# Nanobody mutants against a Flavobacteriaceae rhodanese-related sulfurtransferase

Target, a rhodanese-related sulfurtransferase from Flavobacteriaceae: MRSLLSVLIINLFFSCTNAQEDKSISTIALKKIVSKNNIQLLDVRTPKEIDEGYIIGARFANFYDKDFYKNASSQLDKSKPVYLYCRSGKRSEKSAKILQENGFVTFNVIGGYNQWKKENN

Starting nanobody, numbered sequentially along the chain: QVQLQESGGGLVQAGDSLRLSCTTSGSIDDIATVGWFRQAPGEEREFGASISDSGAKKYADSVKGRFTISRDNAKNTVYLQMNSLKAEDTAVYYCAASDGVDADSVSEVDYWGQGTQVTVSS

In silico complex, binder last:
């Protein structure tokens, strides 16, 4: 009786989490989309990282800024998907959750700028 | 899911040296920077030192010239060599890891160790 209720609660929790958690895209798929036009590509890395290189066409909002959401959302249109990347994907995953909680549709770029660099050099 | 394991804390006398170790495990590719923060009783955590995966090192002014950070990639371990210790260095020392190339503020830290006590007696 009680163990079934505990399992049900855990499953409902995971279902809600999964619904918010992941839309993601590979760097290979991102390359195709960037070539087609005018996507909203957000680089959430630090300025120092961006100075060393970035994906052409990216907009910038440092995830570690306390004003991250204000800085990001001011550059974005909620009616269009947002593609997010960072160095490896972790900061952009967290950034995506923040944007999703505020009504954006987001895609996290798997492997981040590290993977992009490997494929585009 | 990165784990940080500190070791090397203890009680020493002013002027002594001590070496802290921080071993990282788990999703290591998510880590660009490892470093050390410290917290004296009643104080906030403050930055001590950091080393990026490119080898770039950063030190707080209060420890520059006395502390040296280094990395052994084969062991996934970062060391903090603390020389010429002072009573004011007494604190809990926390290993810290960040996905970003800077980790010199608490807000930039993504993972924390449990902390290791360093006590410097006069």
């Amino acid at each position: 009786m009680r163990s079934l209720l505990s399992v049900l609660i855990i499953n409902l929790f995971f279902s809600c989490t999964n619904a918010q958690e992941d839309k993601s895209i590979s760097t290979i798929a991102l390359k195709k989309i960037v070539s087609k036009n005018n996507i909203q590509l957000l680089d959430v890395r630090t300025p120092k990282e961006i100075d060393e290189g970035y994906i052409i066409g990216a907009r910038f909002a440092n995830f570690y800024d306390k004003d991250f959401y204000k800085n990001a959302s001011s550059q974005l249109d909620k009616s269009k998907p947002v593609y997010l990347y960072c160095r490896s994907g972790k900061r952009s995953e967290k950034s995506a959750k923040i944007l999703q909680e505020n009504g954006f549709v987001t895609f996290n770029v798997i492997g981040g700028y590290n993977q992009w660099k490997k494929e585009n050099n | 899911q990165v784990q940080l394991q500190e070791s090397g804390g203890g009680l020493v006398q002013a002027g002594d040296s001590l070496r802290l170790s921080c071993t990282t495990s788990g999703s290591i590719d998510d880590i660009a920077t490892v470093g050390w923060f410290r917290q004296a009783p009643g104080e906030e955590r403050e930055f001590g030192a950091s080393i990026s995966d490119s080898g770039a090192k950063k030190y707080a002014d209060s420890v520059k010239g006395r502390f040296t950070i280094s990395r052994d990639n084969a062991k996934n371990t970062v060391y903090l060599q603390m020389n010429s210790l002072k009573a004011e260095d007494t604190a809990v020392y926390y290993c810290a890891a960040s996905d970003g190339v800077d980790a010199d503020s608490v807000s930039e830290v993504d993972y924390w160790g449990q902390g290791t006590q360093v006590t410097v007696s006069s």

All structures and binding changes here were predicted by computer, not measured in the lab.

1. The G100→R/E108→Q mutant was predicted to lose affinity relative to the starting design. Both mutations lay in CDR3 and made the loop more positive, one adding a long basic side chain and the other removing an acid. Neither the start nor the mutant took up a reliable position on the target, so no contact could explain the loss. The start remained the best design so far.

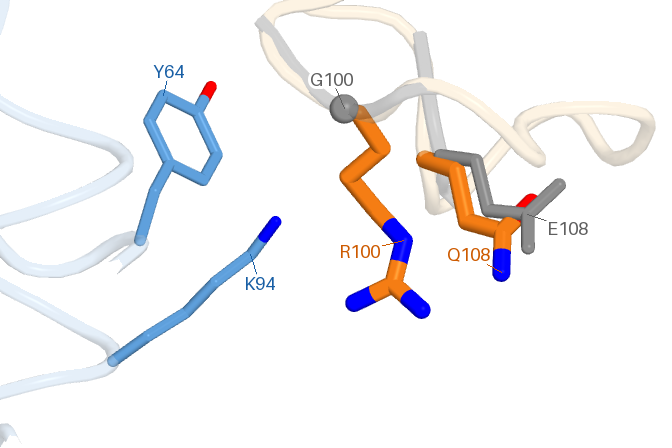
G100→R/E108→Q near target Y64 and K94, with the old binder laid onto the new pose, old side chains in gray, new ones in orange and target residues in blue. Dashes in these pictures mark polar contacts in a single prediction; the description keeps to bonds found in a majority of the models.

2. For G100→H/S107→G/E108→N, the computed result was a loss of binding relative to the start. These CDR3 mutations put a ring in place of a glycine, added flexibility at 107 and replaced an acid with a shorter amide. The model again could not place the nanobody with confidence, leaving the cause unknown, and the mutations were dropped.

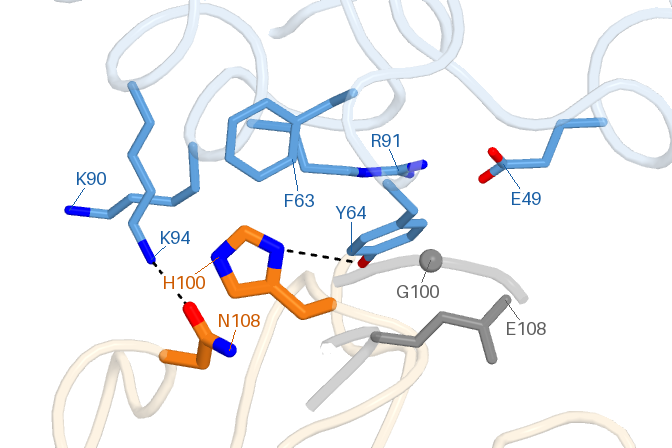
G100→H and E108→N with target E49, F63, Y64, K90, R91 and K94.

3. According to the structural model, D99→E/D110→T decreased binding. One CDR3 aspartate was lengthened with its charge intact, and the other became a neutral, branched residue. With no dependable pose before or after, the two effects could not be interpreted, and the start was retained.

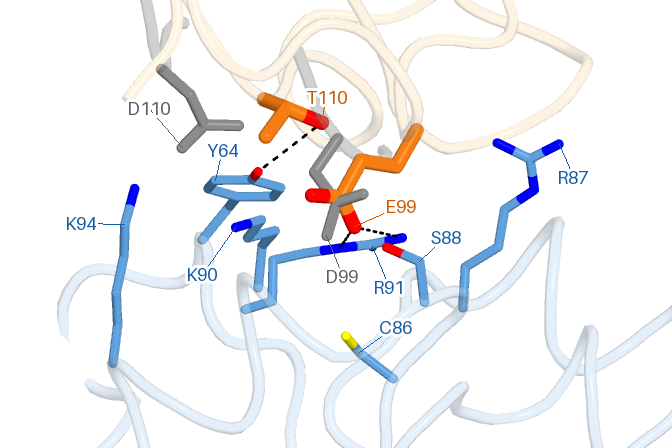
D99→E/D110→T with target Y64, R87, S88, K90, R91 and K94.

4. The D30→W mutant was expected to bind more tightly than the start. With this single CDR1 mutation, the nanobody settled into a defined pose. W30 packed against target K90, and its backbone formed a hydrogen bond with target R87. A broad indole ring can lie along the hydrocarbon part of a lysine, which plausibly helped anchor the loop. The pose also placed the binder's D53, D99 and D110 against basic target residues. This mutant became the best design so far.

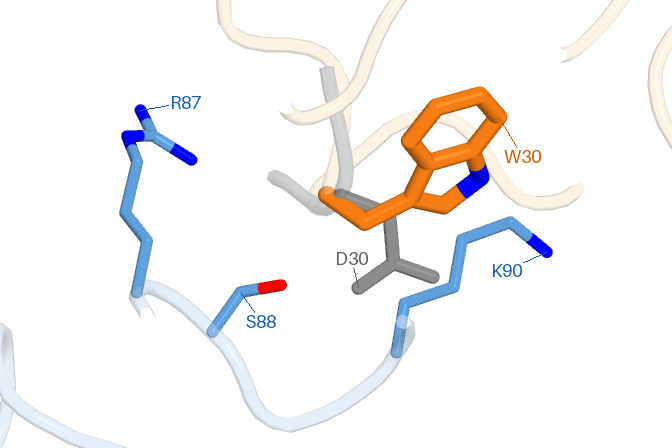
D30→W with target R87, S88 and K90.

5. D99→N/E108→L/D110→S was predicted to reduce affinity sharply compared with the best design so far. In CDR3, D99 had formed salt bridges with target R87 and R91 and a hydrogen bond with target S88. D110 had paired with target K94 and hydrogen-bonded to target Y64, against which E108 also packed. The mutant lacked all three acids and no longer docked convincingly. Removing the counter-charges from such a basic patch was a likely cause, although no single mutation could be blamed. None was kept.

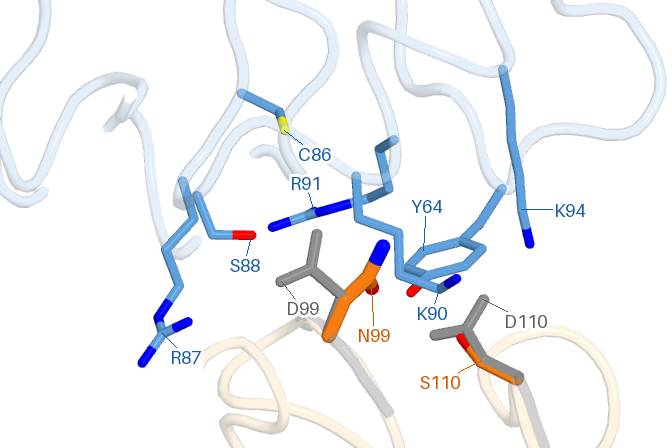
D99→N and D110→S, laid onto the earlier design's pose, with target Y64, R87, S88, K90, R91 and K94.

6. For W30→S/V101→D/S107→R, the model expected binding to hold at about the same level. In CDR1, S30 only grazed target R87 and S88, but the neighbouring D29 picked up a backbone hydrogen bond to R87, and binder Y111 now packed on target K90. In CDR3, V101 had rested against target E49, where D101 brought like charges together. R107 reached target K66, whereas serine had only brushed target Y64. Binder D53 lost its salt bridge to R87, and binder D102 its packing on target K48. Gains and losses may have cancelled, and the D30→W mutant stayed the best design so far.

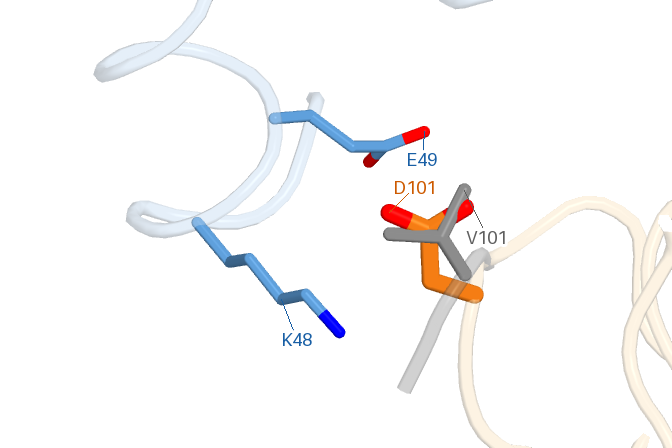
V101→D with target K48 and E49.

7. The A32→N/S98→T/Y111→M mutant was predicted to lose much of its affinity. A32 in CDR1 had packed against target R87. In CDR3, S98 had hydrogen-bonded to target Y64, while Y111 made only glancing contact with target K90. The mutant had no trustworthy pose. Larger side chains at 32 and 98 may have crowded a close fit, but their effects could not be separated from the change at 111. All three were discarded.

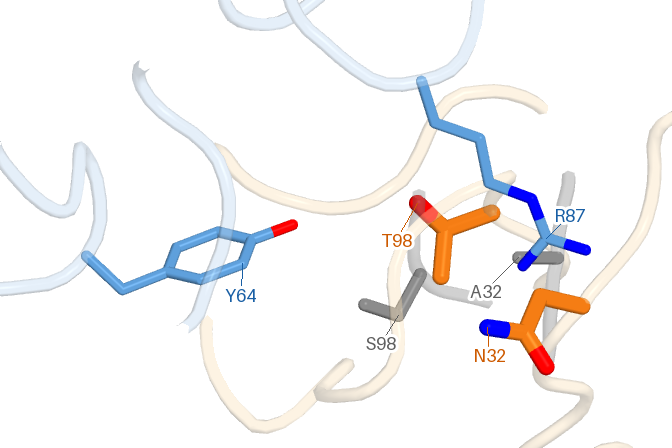
A32→N and S98→T with target Y64 and R87.

8. For D53→T, the computed result was a large loss of binding relative to the best design so far. D53 in CDR2 had formed a salt bridge with target R87, which neutral threonine could not replace, and the pose became uncertain. As the only mutation, it showed that aspartate was much preferred to threonine in this design, probably for its charge. The bridge was not always required, since mutant 6 had lost it while keeping the aspartate and had fared about as well as its parent. D53 was retained.

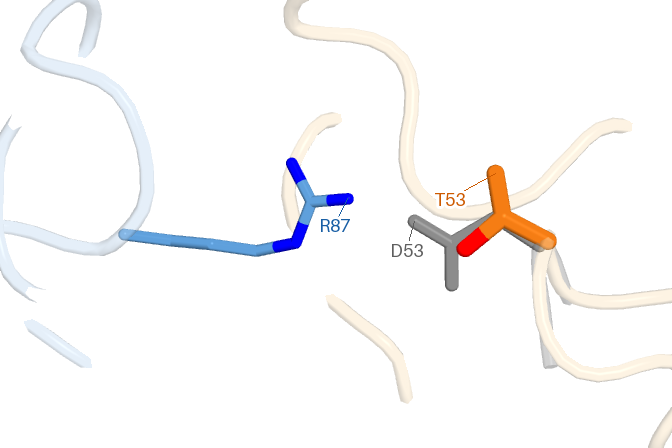
D53→T, laid onto the earlier design's pose, with target R87.

9. According to the structural model, D99→Q/G100→M/D102→A greatly decreased binding. These CDR3 mutations removed the charge that D99 had offered to target R87 and R91, and the one that D102 had offered to target K48. They also added a side chain at G100, whose backbone had hydrogen-bonded to target Y64. No reliable pose remained. As in mutant 5, the loss of salt bridges was a reasonable but unisolated explanation, and the mutations were not carried forward.

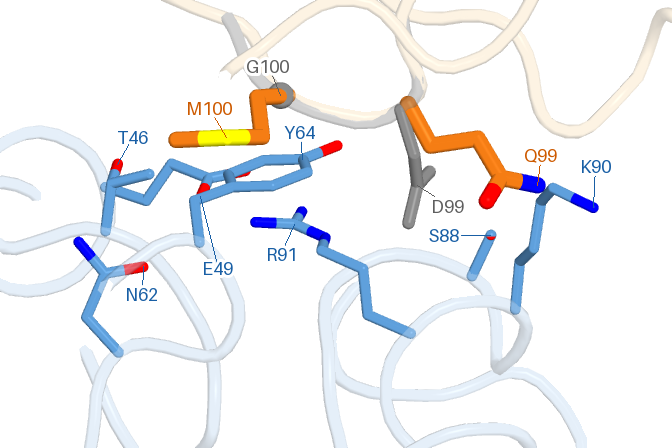
D99→Q and G100→M, laid onto the earlier design's pose, with target T46, E49, Y64, S88, K90 and R91.

10. The G100→Y/E108→R/Y111→S mutant was expected to bind more tightly than the best design so far. All three sites lay in CDR3. Where glycine had offered only a backbone hydrogen bond to target Y64, Y100 hydrogen-bonded to target T46 and packed among T46, E49, Y64 and R91. R108 lay against Y64 as the glutamate had, and S111 made no lasting contact. Elsewhere, binder A32 lost its packing on target R87 and binder S98 its hydrogen bond to Y64, while binder K58 no longer sat close to the like-charged target K48. Tyrosine, with a flat ring and a polar tip, seemed well suited to its partly polar surroundings, though its contribution was not tested alone. All three mutations were carried forward.

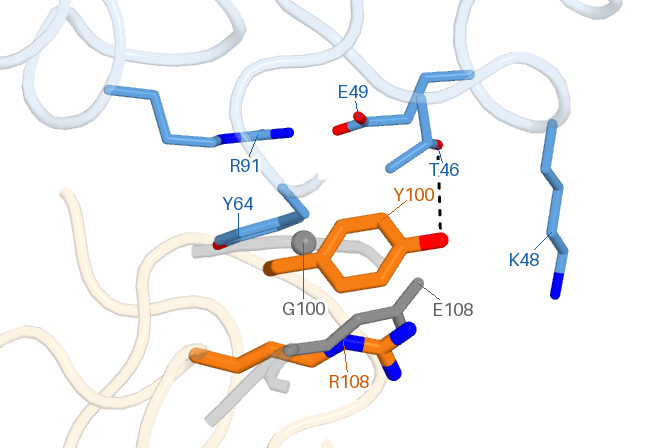
G100→Y and E108→R with target T46, K48, E49, Y64 and R91.

11. V101→E/S107→M was predicted to enhance affinity over the best design so far. In CDR3, M107 packed against target Y64, which serine had scarcely reached. Methionine's flexible, nonpolar side chain can fit itself to an aromatic ring, making this the more visible explanation. Neither valine nor glutamate at 101 held a steady contact at this stage, although the added negative charge may have helped near a basic surface. Both mutations were kept.

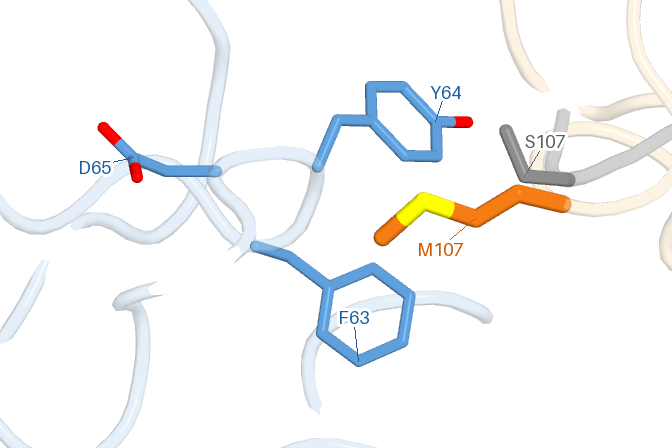
S107→M with target F63, Y64 and D65.

12. For W30→S, the model expected binding to fall steeply. S30 in CDR1 still made the backbone hydrogen bond to target R87 and still touched target K90, so the pattern of contacts did not explain the loss. Serine offers far less surface to bury than tryptophan, which may have mattered. The same mutation had been tolerated in mutant 6, suggesting that its cost depended on the rest of the design. W30 stayed.

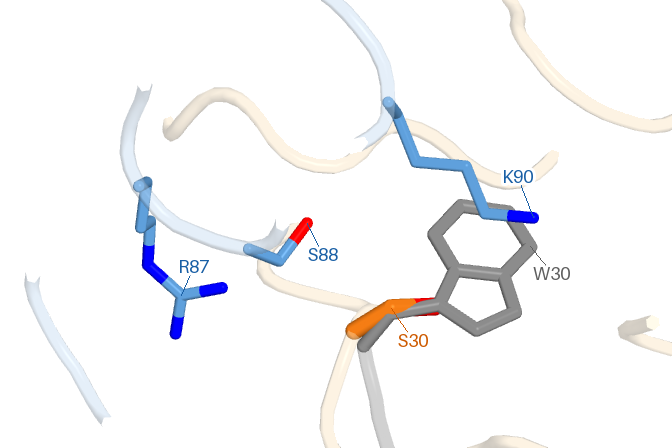
W30→S with target R87, S88 and K90.

13. The A56→S/D102→E/R108→K mutant was predicted to gain affinity over the best design so far. Position 56 in CDR2 and position 102 in CDR3 had no steady target contact before or after, and K108 in CDR3 packed on target Y64 as arginine had. The new contacts appeared nearby: binder M107 extended its packing to target F63, and the backbone of binder V109 hydrogen-bonded to target K94. These conservative mutations may have let CDR3 seat more closely, but none could be credited individually. All three were adopted.

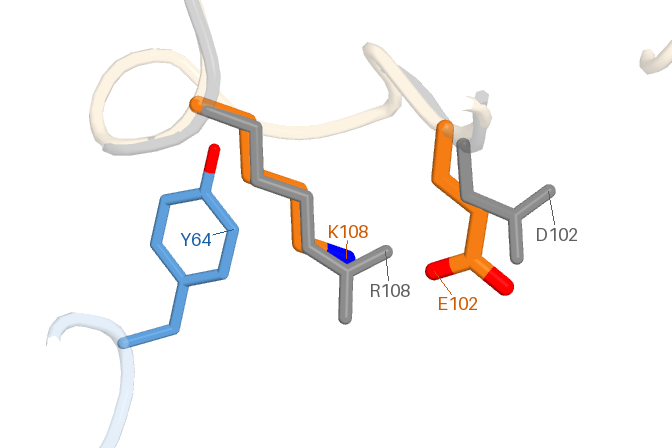
R108→K and D102→E with target Y64.

14. For W30→S/M107→R/K108→A, the computed result was a large loss of binding relative to the best design so far. The mutations removed the CDR1 indole from target K90, put a charge where M107 had covered target F63 and Y64, and cut back the side chain at 108 that had lain against Y64. The model could no longer place the nanobody confidently. W30→S alone had been very costly in mutant 12, so the CDR3 mutations were not necessarily responsible. None was kept.

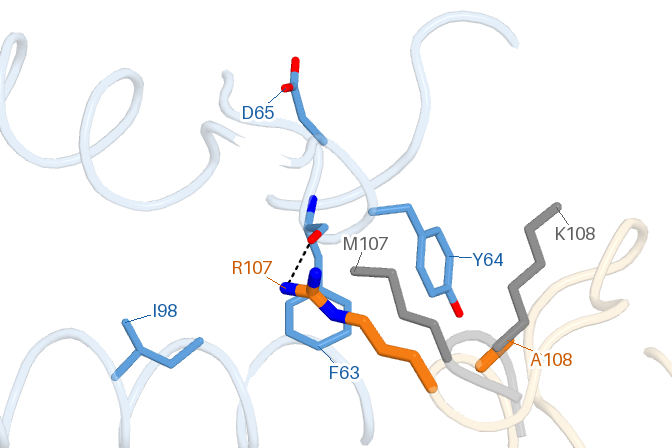
M107→R and K108→A with target F63, Y64, D65 and I98.

15. According to the structural model, W30→L/M107→W/K108→Y strongly decreased binding. Leucine replaced the CDR1 ring that had packed on target K90, and bulky aromatics replaced the flexible CDR3 side chains at target F63 and Y64. No convincing pose survived. The new rings may have been too rigid to fit, or leucine may have been a poor substitute for tryptophan, and the combined mutant could not distinguish these explanations. It was discarded.

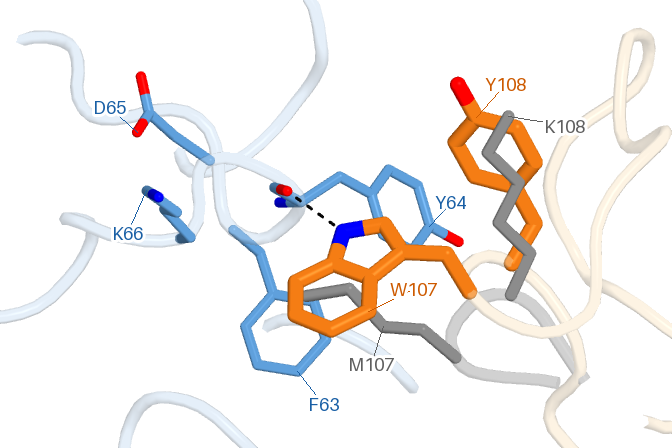
M107→W and K108→Y with target F63, Y64, D65 and K66.

The best design overall was mutant 13, which differed from the start by D30→W/A56→S/G100→Y/V101→E/D102→E/S107→M/E108→K/Y111→S. It was predicted to bind far better than the start, with moderate confidence in the modelled interface.

Final sequence: QVQLQESGGGLVQAGDSLRLSCTTSGSIDWIATVGWFRQAPGEEREFGASISDSGSKKYADSVKGRFTISRDNAKNTVYLQMNSLKAEDTAVYYCAASDYEEADSVMKVDSWGQGTQVTVSS

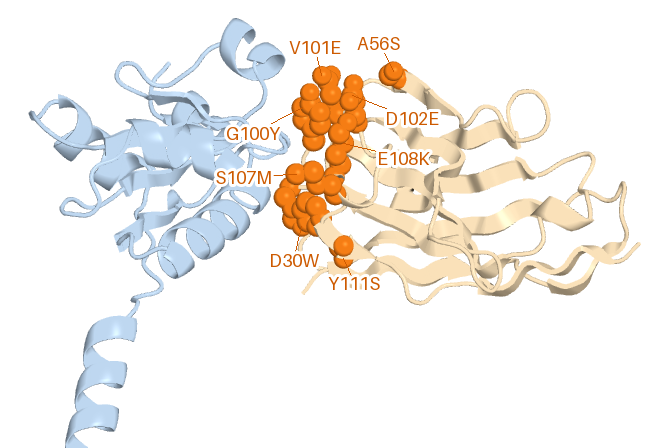
The whole final complex, with the target in pale blue, the binder in pale orange and side chains that differ from the start as orange spheres.

The predictions favored a binder that met this target's basic residues with acids and covered its exposed side chains with close packing. In the final model, binder D99 formed a salt bridge with target R91, a hydrogen bond with S88 and a backbone hydrogen bond with R87. Binder D110 paired with target K94, which also bonded to the backbone of binder V109. Binder E101 paired with target K48, a contact not seen steadily when that mutation first appeared. For packing, the predictions favored tryptophan at 30 against target K90, tyrosine at 100 among target T46, E49, Y64 and R91, methionine at 107 over target F63 and Y64, and a long side chain such as lysine at 108 against Y64. Only the preference at 30 was established among these by single mutations.

The clearest changes to avoid were W30→S in the developed interface and D53→T, each predicted to be very costly alone, even though D53 was not among the final contacts. Combined mutants also argued, less directly, against neutralizing D99 or D110, enlarging A32 and S98, and placing bulky aromatics at both 107 and 108.